User: A glutamate sits midway along the strand where a 68-residue minibinder meets its target, an ASCH domain-containing protein from Thermococci.

Target: MEHVIALHQVYAELIFRGLKTVELRKSRAFGEGDIVFLYVARGNPYELRDTLRRLGLHEEQTLTQRGTIAGGFEVGEVIKADLETLWEMTKEASGLTLVHGENGRKWLGNYIREYGYAFTIERPFLFKEPMSREEMKERYGIHVEGIIHLSRKTRKPWVRALIEDLLARDVVYL

Starting binder: MSLEVRGRFPTDDPEAFVRIYRSRGFDGVSYDGDHVVYRLRYDSAAALMDAVARFRALTRRLQRAEAQ

Predicted complex (target, then binder):
């Protein structure tokens, strides 16, 4: 099963640098073995800049370009647990501590009420030629405003065609 | 409520892997084609984390032996 999701650029950068190895969701969005492609959303530019600076990087040293599907990852394990267990298991791996410091737990608690899901990130990769938001619109009629989750489960032929294009692109494994 | 870790991985002999996992007390392990499929369910975080650690250690050992 293949998916396209949007992530804020700071979290996408952490994935491709091996610093975020878990994705957190309210629901079971993915299964083990699924491929998740990442559309890089702008997000909060101060969060990106400040996080990169803490890593000894300048804000121009991004691996990704916003407004593109820059790469993806394979889902390893699916963890279902209560909030405290998820925090304990993922506080370092989720990127929440790197981005929010001590406020990471509060961010997770505002997102997940009682139970949630963690997905381990395996084999992250970058496309040699990322797919732009313009390509998505022109080739597949897919508008990225409010993109939440595209999945191959849909029978929409334009979503399937987008995913087939992504599966055929050259990648660099990280 | 129960806490859960699910996963899968390929192997040349999934039936043999499943037998070994079950002999070590992992009840939620089966196979699907050329994949081992597992579901580790426990009622406490301590039990889950311990089981996951033991499961991963065994998996690494079995995969190294297969690769030789």

How do they fit together?

Expert: All structures and outcomes here are computed predictions, unverified by measurement. That glutamate, target Glu77, touches binder Val5, Tyr38 and Arg56. The binder's first strand pairs with the target's through backbone hydrogen bonds from Glu4 and Arg6 to target Lys80 and Val78. Its second helix rests against target Thr85 and Met89.

User: Does the binder mutation H35R tend to improve or spoil binding?

Expert: It tends to improve predicted binding, making this candidate the running best. Neither side chain holds a steady target contact from this third-strand position, and binder Met1 leaves target Asp82, so the contacts don't explain the gain.

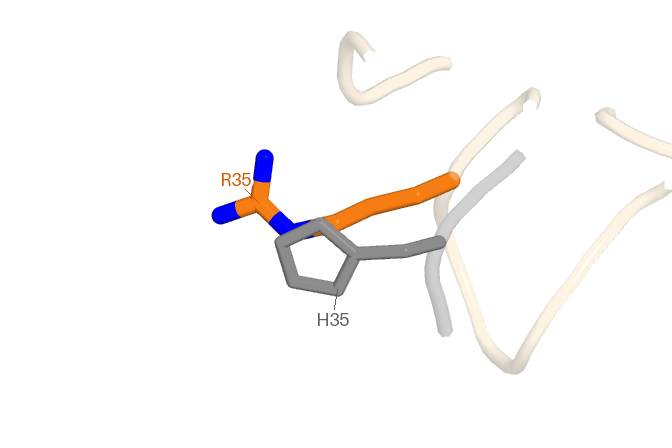
H35R, old side chain gray and new orange, with no target residue (blue in other close-ups) near enough to draw. Dashes in these pictures mark polar contacts in a single prediction; the discussion ignores those that don't recur across predictions.

User: Is binding worse or better with L3V?

Expert: Worse, in the prediction. Leu3, on the binder's first strand, touches target Ala81 and Tyr115. The shorter valine reaches only Ala81, which may be the cost in this setting.

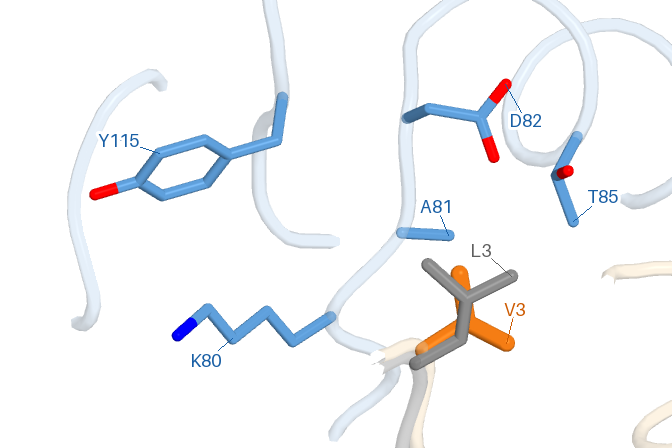
L3V beside target Ala81 and Tyr115.

User: Do L3E, V5I and G7I together make the binder less effective?

Expert: Yes, it is predicted to be far less effective. Binder Leu3 lies against target Ala81 and Tyr115, Val5 meets target Glu77 and Ile79, and Gly7 grazes the surface. With all three replaced, the binder cannot be placed reliably. The pairing strand may be disrupted, but no single mutation can be blamed.

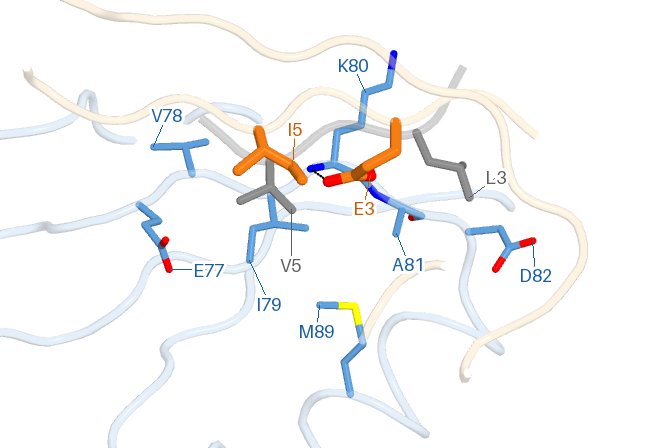
L3E and V5I near target Glu77, Ile79 and Ala81.

User: Compared with the running best, does G7S improve binding?

Expert: Yes, modelled binding improves greatly, and G7S is kept. Where glycine only brushes the target, serine lies against Glu77 and hydrogen-bonds to it, plausibly because a hydroxyl suits that carboxylate. The binder also shifts: Met1 gains target Thr85 and Glu88, and Leu3 gains target Ile79, while binder Tyr38 and Ala45 lose contacts.

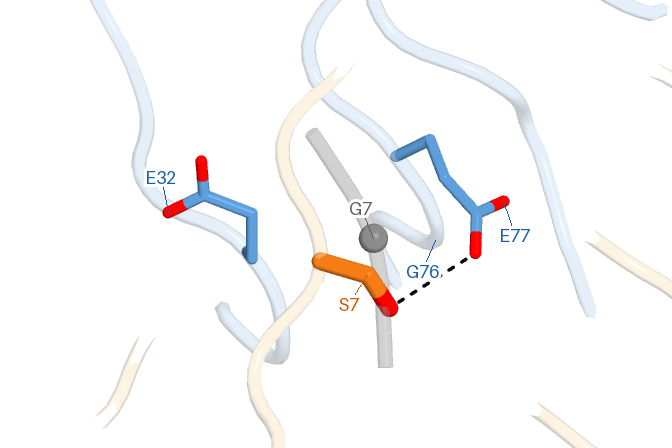
G7S beside target Glu32, Gly76 and Glu77.

User: Can S2T, V5I and R60E be regarded as beneficial?

Expert: No, together they are predicted to be inconsequential, and are dropped. Binder Thr2 gains hydrogen bonds to target Asp82, and Ile5 keeps valine's contacts. However, replacing Arg60 on the second helix removes salt bridges to target Glu77 and Glu122, and binder Ser7 loses its hydrogen bond. Gains and losses may cancel.

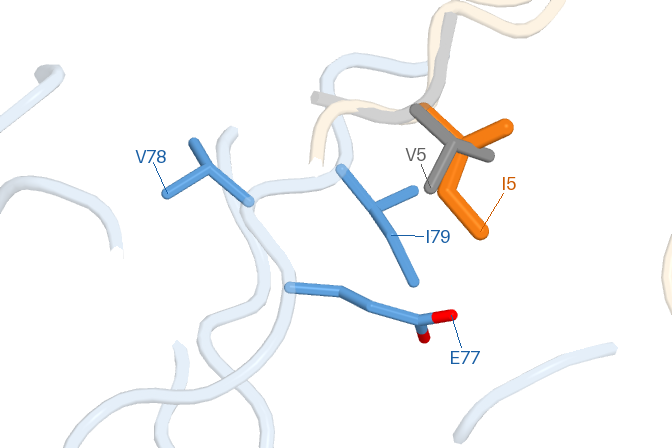
V5I against target Glu77, Val78 and Ile79.

User: Does L3I with M49L tend to improve or spoil binding?

Expert: It tends to spoil computed binding badly. Binder Ile3 keeps leucine's current partners, target Ile79, Ala81 and Met89. On the second helix, Leu49 keeps target Met89 and adds Glu88. Binder Ser7 leaves target Glu77, so the altered branching may seat the binder less well.

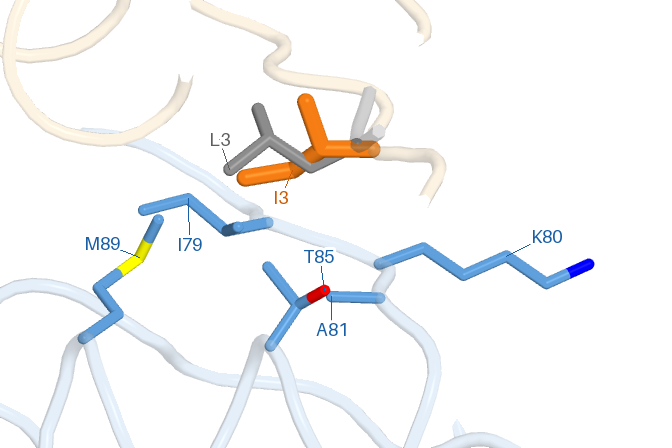
L3I among target Ile79, Ala81 and Met89.

User: Is binding worse or better with S7G, R35V and D50A?

Expert: Far worse, by prediction, with no dependable placement. The mutations remove the Ser7 hydroxyl that bonds to target Glu77 and the Arg35 charge that now pairs with target Glu32. Binder Asp50 has no lasting contact, so the first two losses seem the likelier causes.

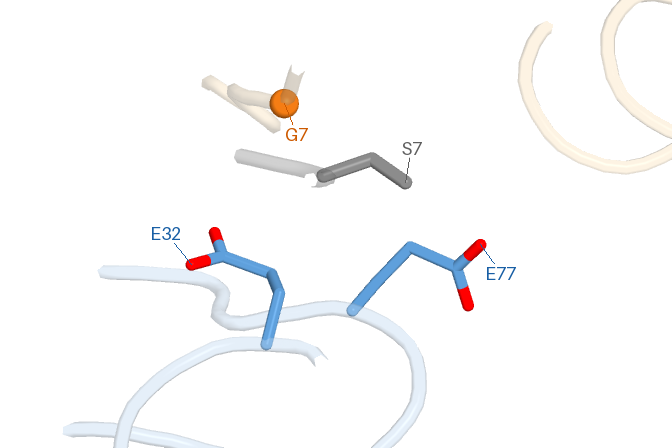
S7G near target Glu32 and Glu77.

User: Do M1L and R60N render the binder less effective?

Expert: Yes, it is expected to be much less effective. Binder Met1 rests on target Thr85 and Glu88, whereas leucine hardly reaches the surface. Asn60 lacks arginine's salt bridges, and binder Ser7 leaves target Glu77. The R60E candidate loses the same bridges without net harm, so their loss may not be the whole explanation.

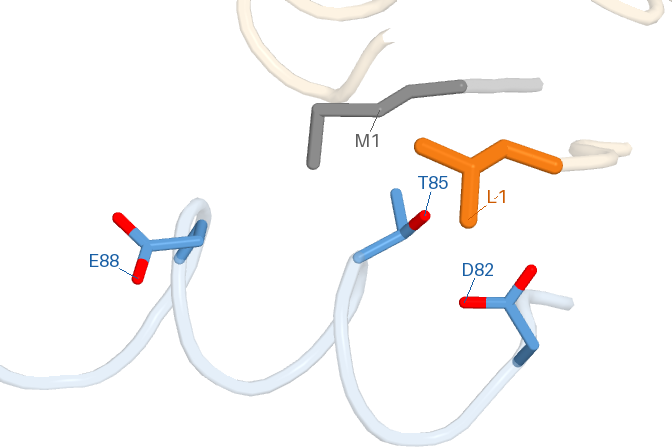
M1L near target Asp82, Thr85 and Glu88.

User: Against the running best, does L3V with M49A improve binding?

Expert: Yes, predicted binding improves, and both carry forward. Binder Val3 keeps only target Ala81, while Ala49 touches target Glu88 as well as Met89. New hydrogen bonds join binder Ser2 to target Asp82 and binder Arg35 to target Glu32, though Ser7 loses its own. Since L3V alone hurts an earlier design, shrinking both side chains may let strand and helix settle together.

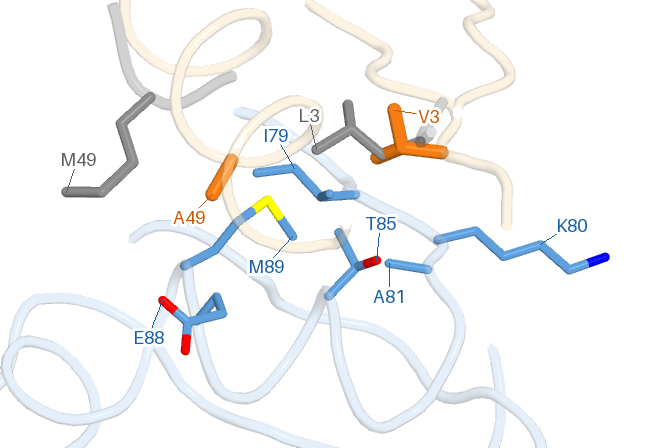
L3V and M49A facing target Ala81, Glu88 and Met89.

User: Can the reversal R35H be considered beneficial?

Expert: No, it is modelled as detrimental. Binder Arg35 forms a salt bridge with target Glu32 and bonds to its backbone. Histidine still hydrogen-bonds to Glu32 but is mostly uncharged, so the missing bridge probably matters. Binder Arg8 also loses touch with that glutamate.

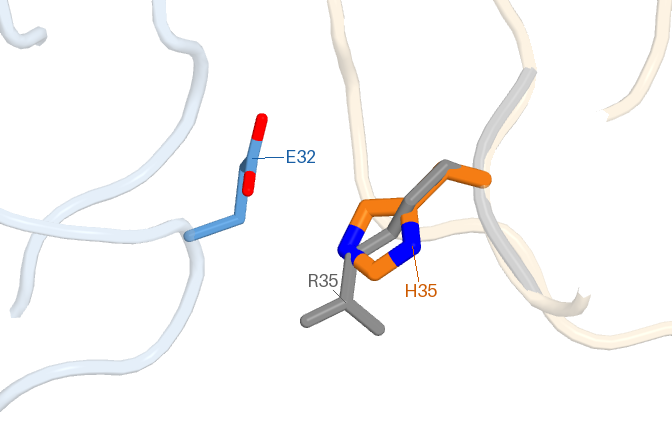
R35H beside target Glu32.

User: Does S2T tend to improve or spoil binding?

Expert: It tends to spoil predicted binding. The backbone of binder Ser2 hydrogen-bonds to target Asp82, whereas threonine only skims it. Threonine does make that bond in an earlier candidate, so its fit seems to depend on its neighbours.

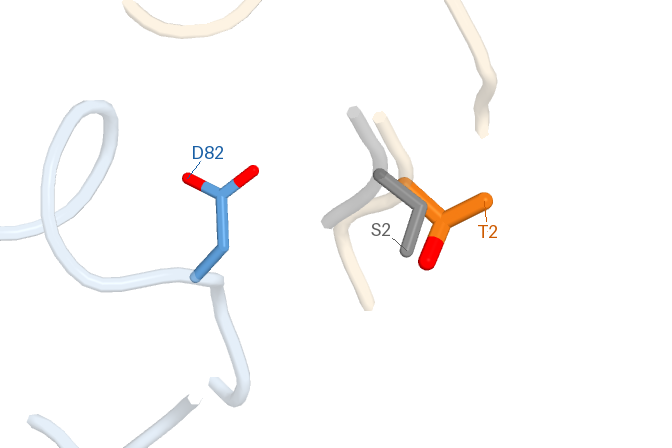
S2T beside target Asp82.

User: Is binding worse or better with L48V and A49R?

Expert: Worse, as modelled. Binder Val48 retains leucine's contact with target Thr85, and Arg49 gains a salt bridge to target Glu88, but binder Met1 and Ser2 both release target Asp82. The long arginine may disturb the close fit, though the two mutations aren't separated.

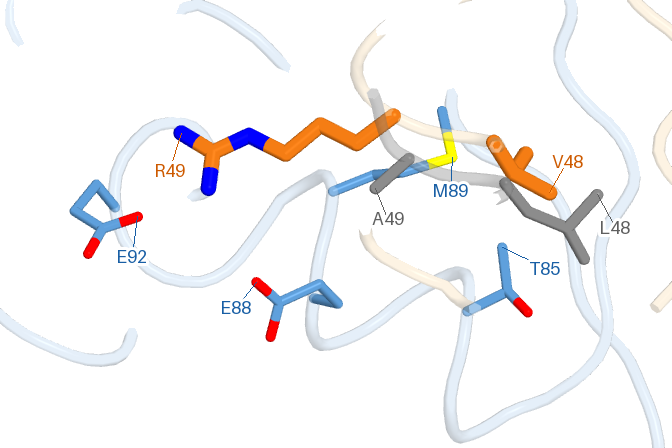
A49R and L48V near target Thr85, Glu88 and Met89.

User: Does F17V make the binder less effective?

Expert: No, it is predicted to be about equally effective, and the running best stands. Neither residue steadily touches the target from this spot on the first helix, which probably explains the indifference.

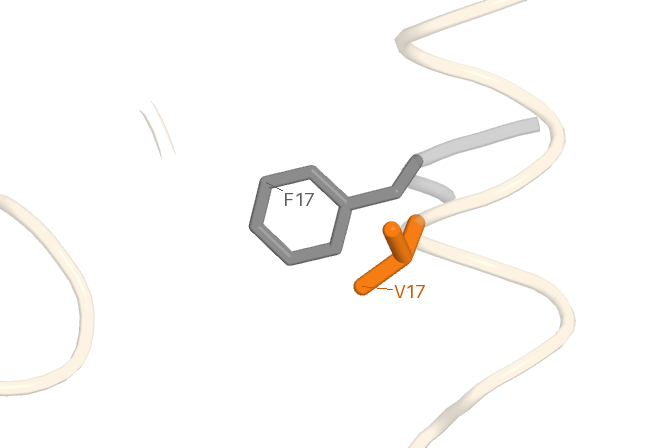
F17V, with no target residue close enough to draw.

User: Relative to the running best, does F17V with Y21F and D50E improve binding?

Expert: No, computed binding is on a par, and none is kept. Binder positions 17 and 21 on the first helix and 50 on the second make no lasting target contact before or after.

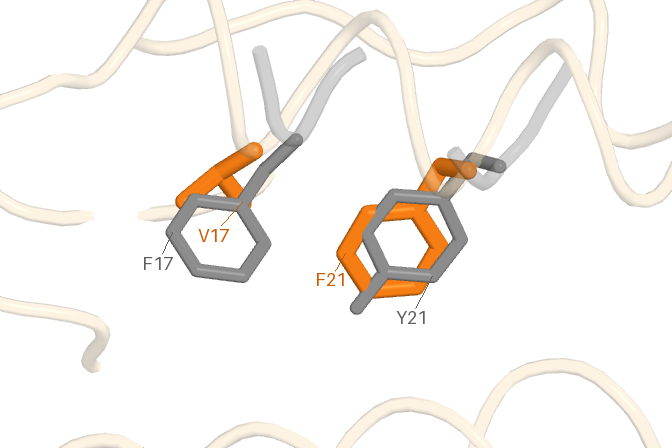
F17V and Y21F, with no target residue in drawing range.

User: Can A49F be regarded as beneficial?

Expert: No, it is predicted to be strongly detrimental. Binder Ala49 nestles against target Glu88 and Met89, whereas phenylalanine merely grazes Met89. Hydrogen bonds to target Asp82 and Glu32 vanish, although binder Ser7 regains target Glu77. The ring seems too bulky to fit between the helices.

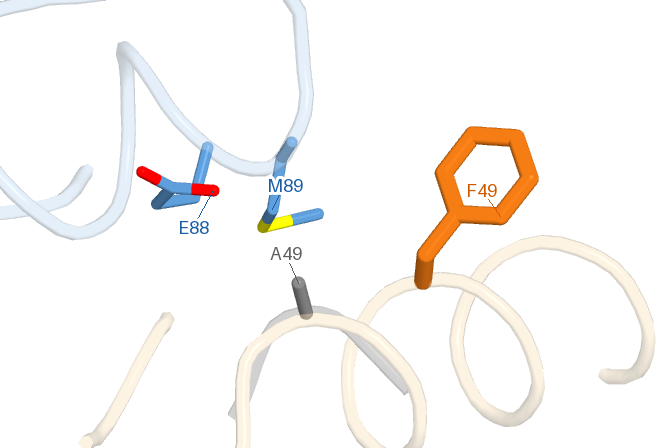
A49F facing target Glu88 and Met89.

User: Does R56Y tend to improve or spoil binding?

Expert: It tends to spoil modelled binding severely. Arg56 reaches from the binder's second helix to form a salt bridge with target Glu77. Tyrosine cannot supply that charge, a likely cause, but this candidate's placement is too uncertain to assign new contacts.

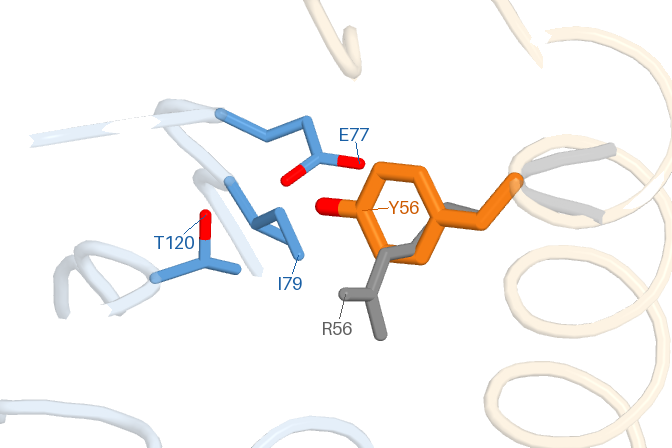
R56Y laid onto the earlier design's pose, near target Glu77, Ile79 and Thr120.

User: Is binding worse or better with S7K, Y42S and A65L?

Expert: Better, in the prediction, and all three are kept. Binder Ser7 by now scarcely meets the target, while the longer, positive lysine forms salt bridges with target Glu77 and Glu122. Binder positions 42, on the third strand, and 65, on the second helix, have no steady contact either way. Lysine is thus the likeliest contributor, though it isn't tested alone.

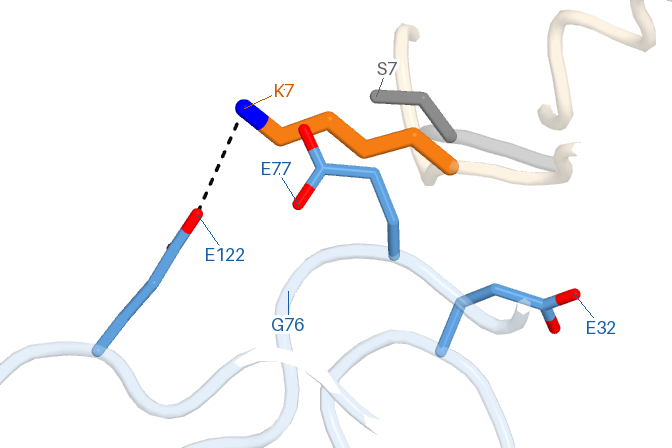
S7K among target Glu32, Glu77 and Glu122.

User: Does E4Q render the binder less effective?

Expert: No, expected binding is about equal, so Glu4 stays. Both residues hydrogen-bond to target Lys80 backbone to backbone, which presumably leaves the side chain's charge little role.

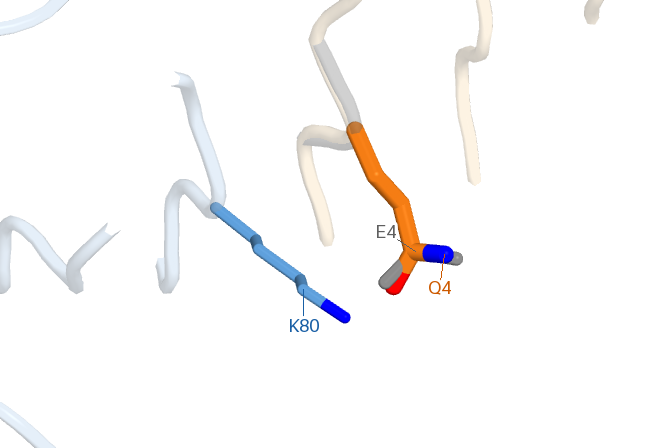
E4Q beside target Lys80.

User: Which design is best overall?

Expert: The candidate carrying L3V, G7K, H35R, Y42S, M49A and A65L, which is predicted to bind far better than the start, with a confidently modelled interface.

Final binder: MSVEVRKRFPTDDPEAFVRIYRSRGFDGVSYDGDRVVYRLRSDSAAALADAVARFRALTRRLQRLEAQ

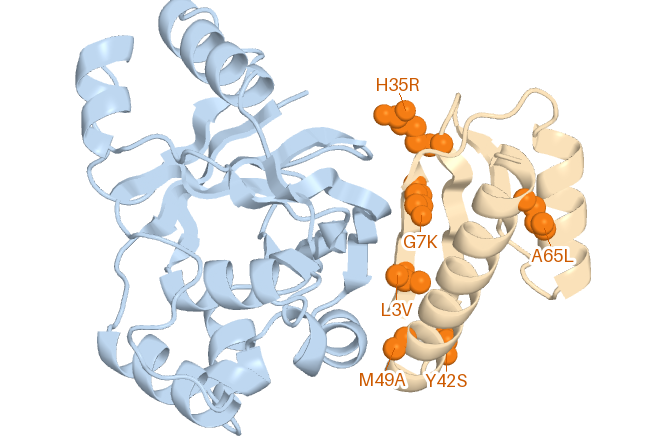
The final complex, target pale blue and binder pale orange, with side chains that differ from the start as orange spheres.

User: What does this target want from a binder?

Expert: The predictions favor a paired strand flanked by positive charge. Binder positions 4 and 6 supply backbone bonds to target Lys80 and Val78, while nonpolar Val3 and Val5 cover target Ala81 and Ile79. Long basic side chains meet the acidic patches: binder Lys7 and Arg56 at target Glu77, with the lysine also reaching Glu122, and binder Arg6 and Arg35 at target Glu32.

They also favor a small alanine at binder position 49, against target Glu88 and Met89, in combination with Val3, and keeping binder Met1 and Ser2 near target Asp82. They disfavor bulk at 49, replacing Arg35 or Arg56, and loading the first strand with an extra acid and larger branched residues at once.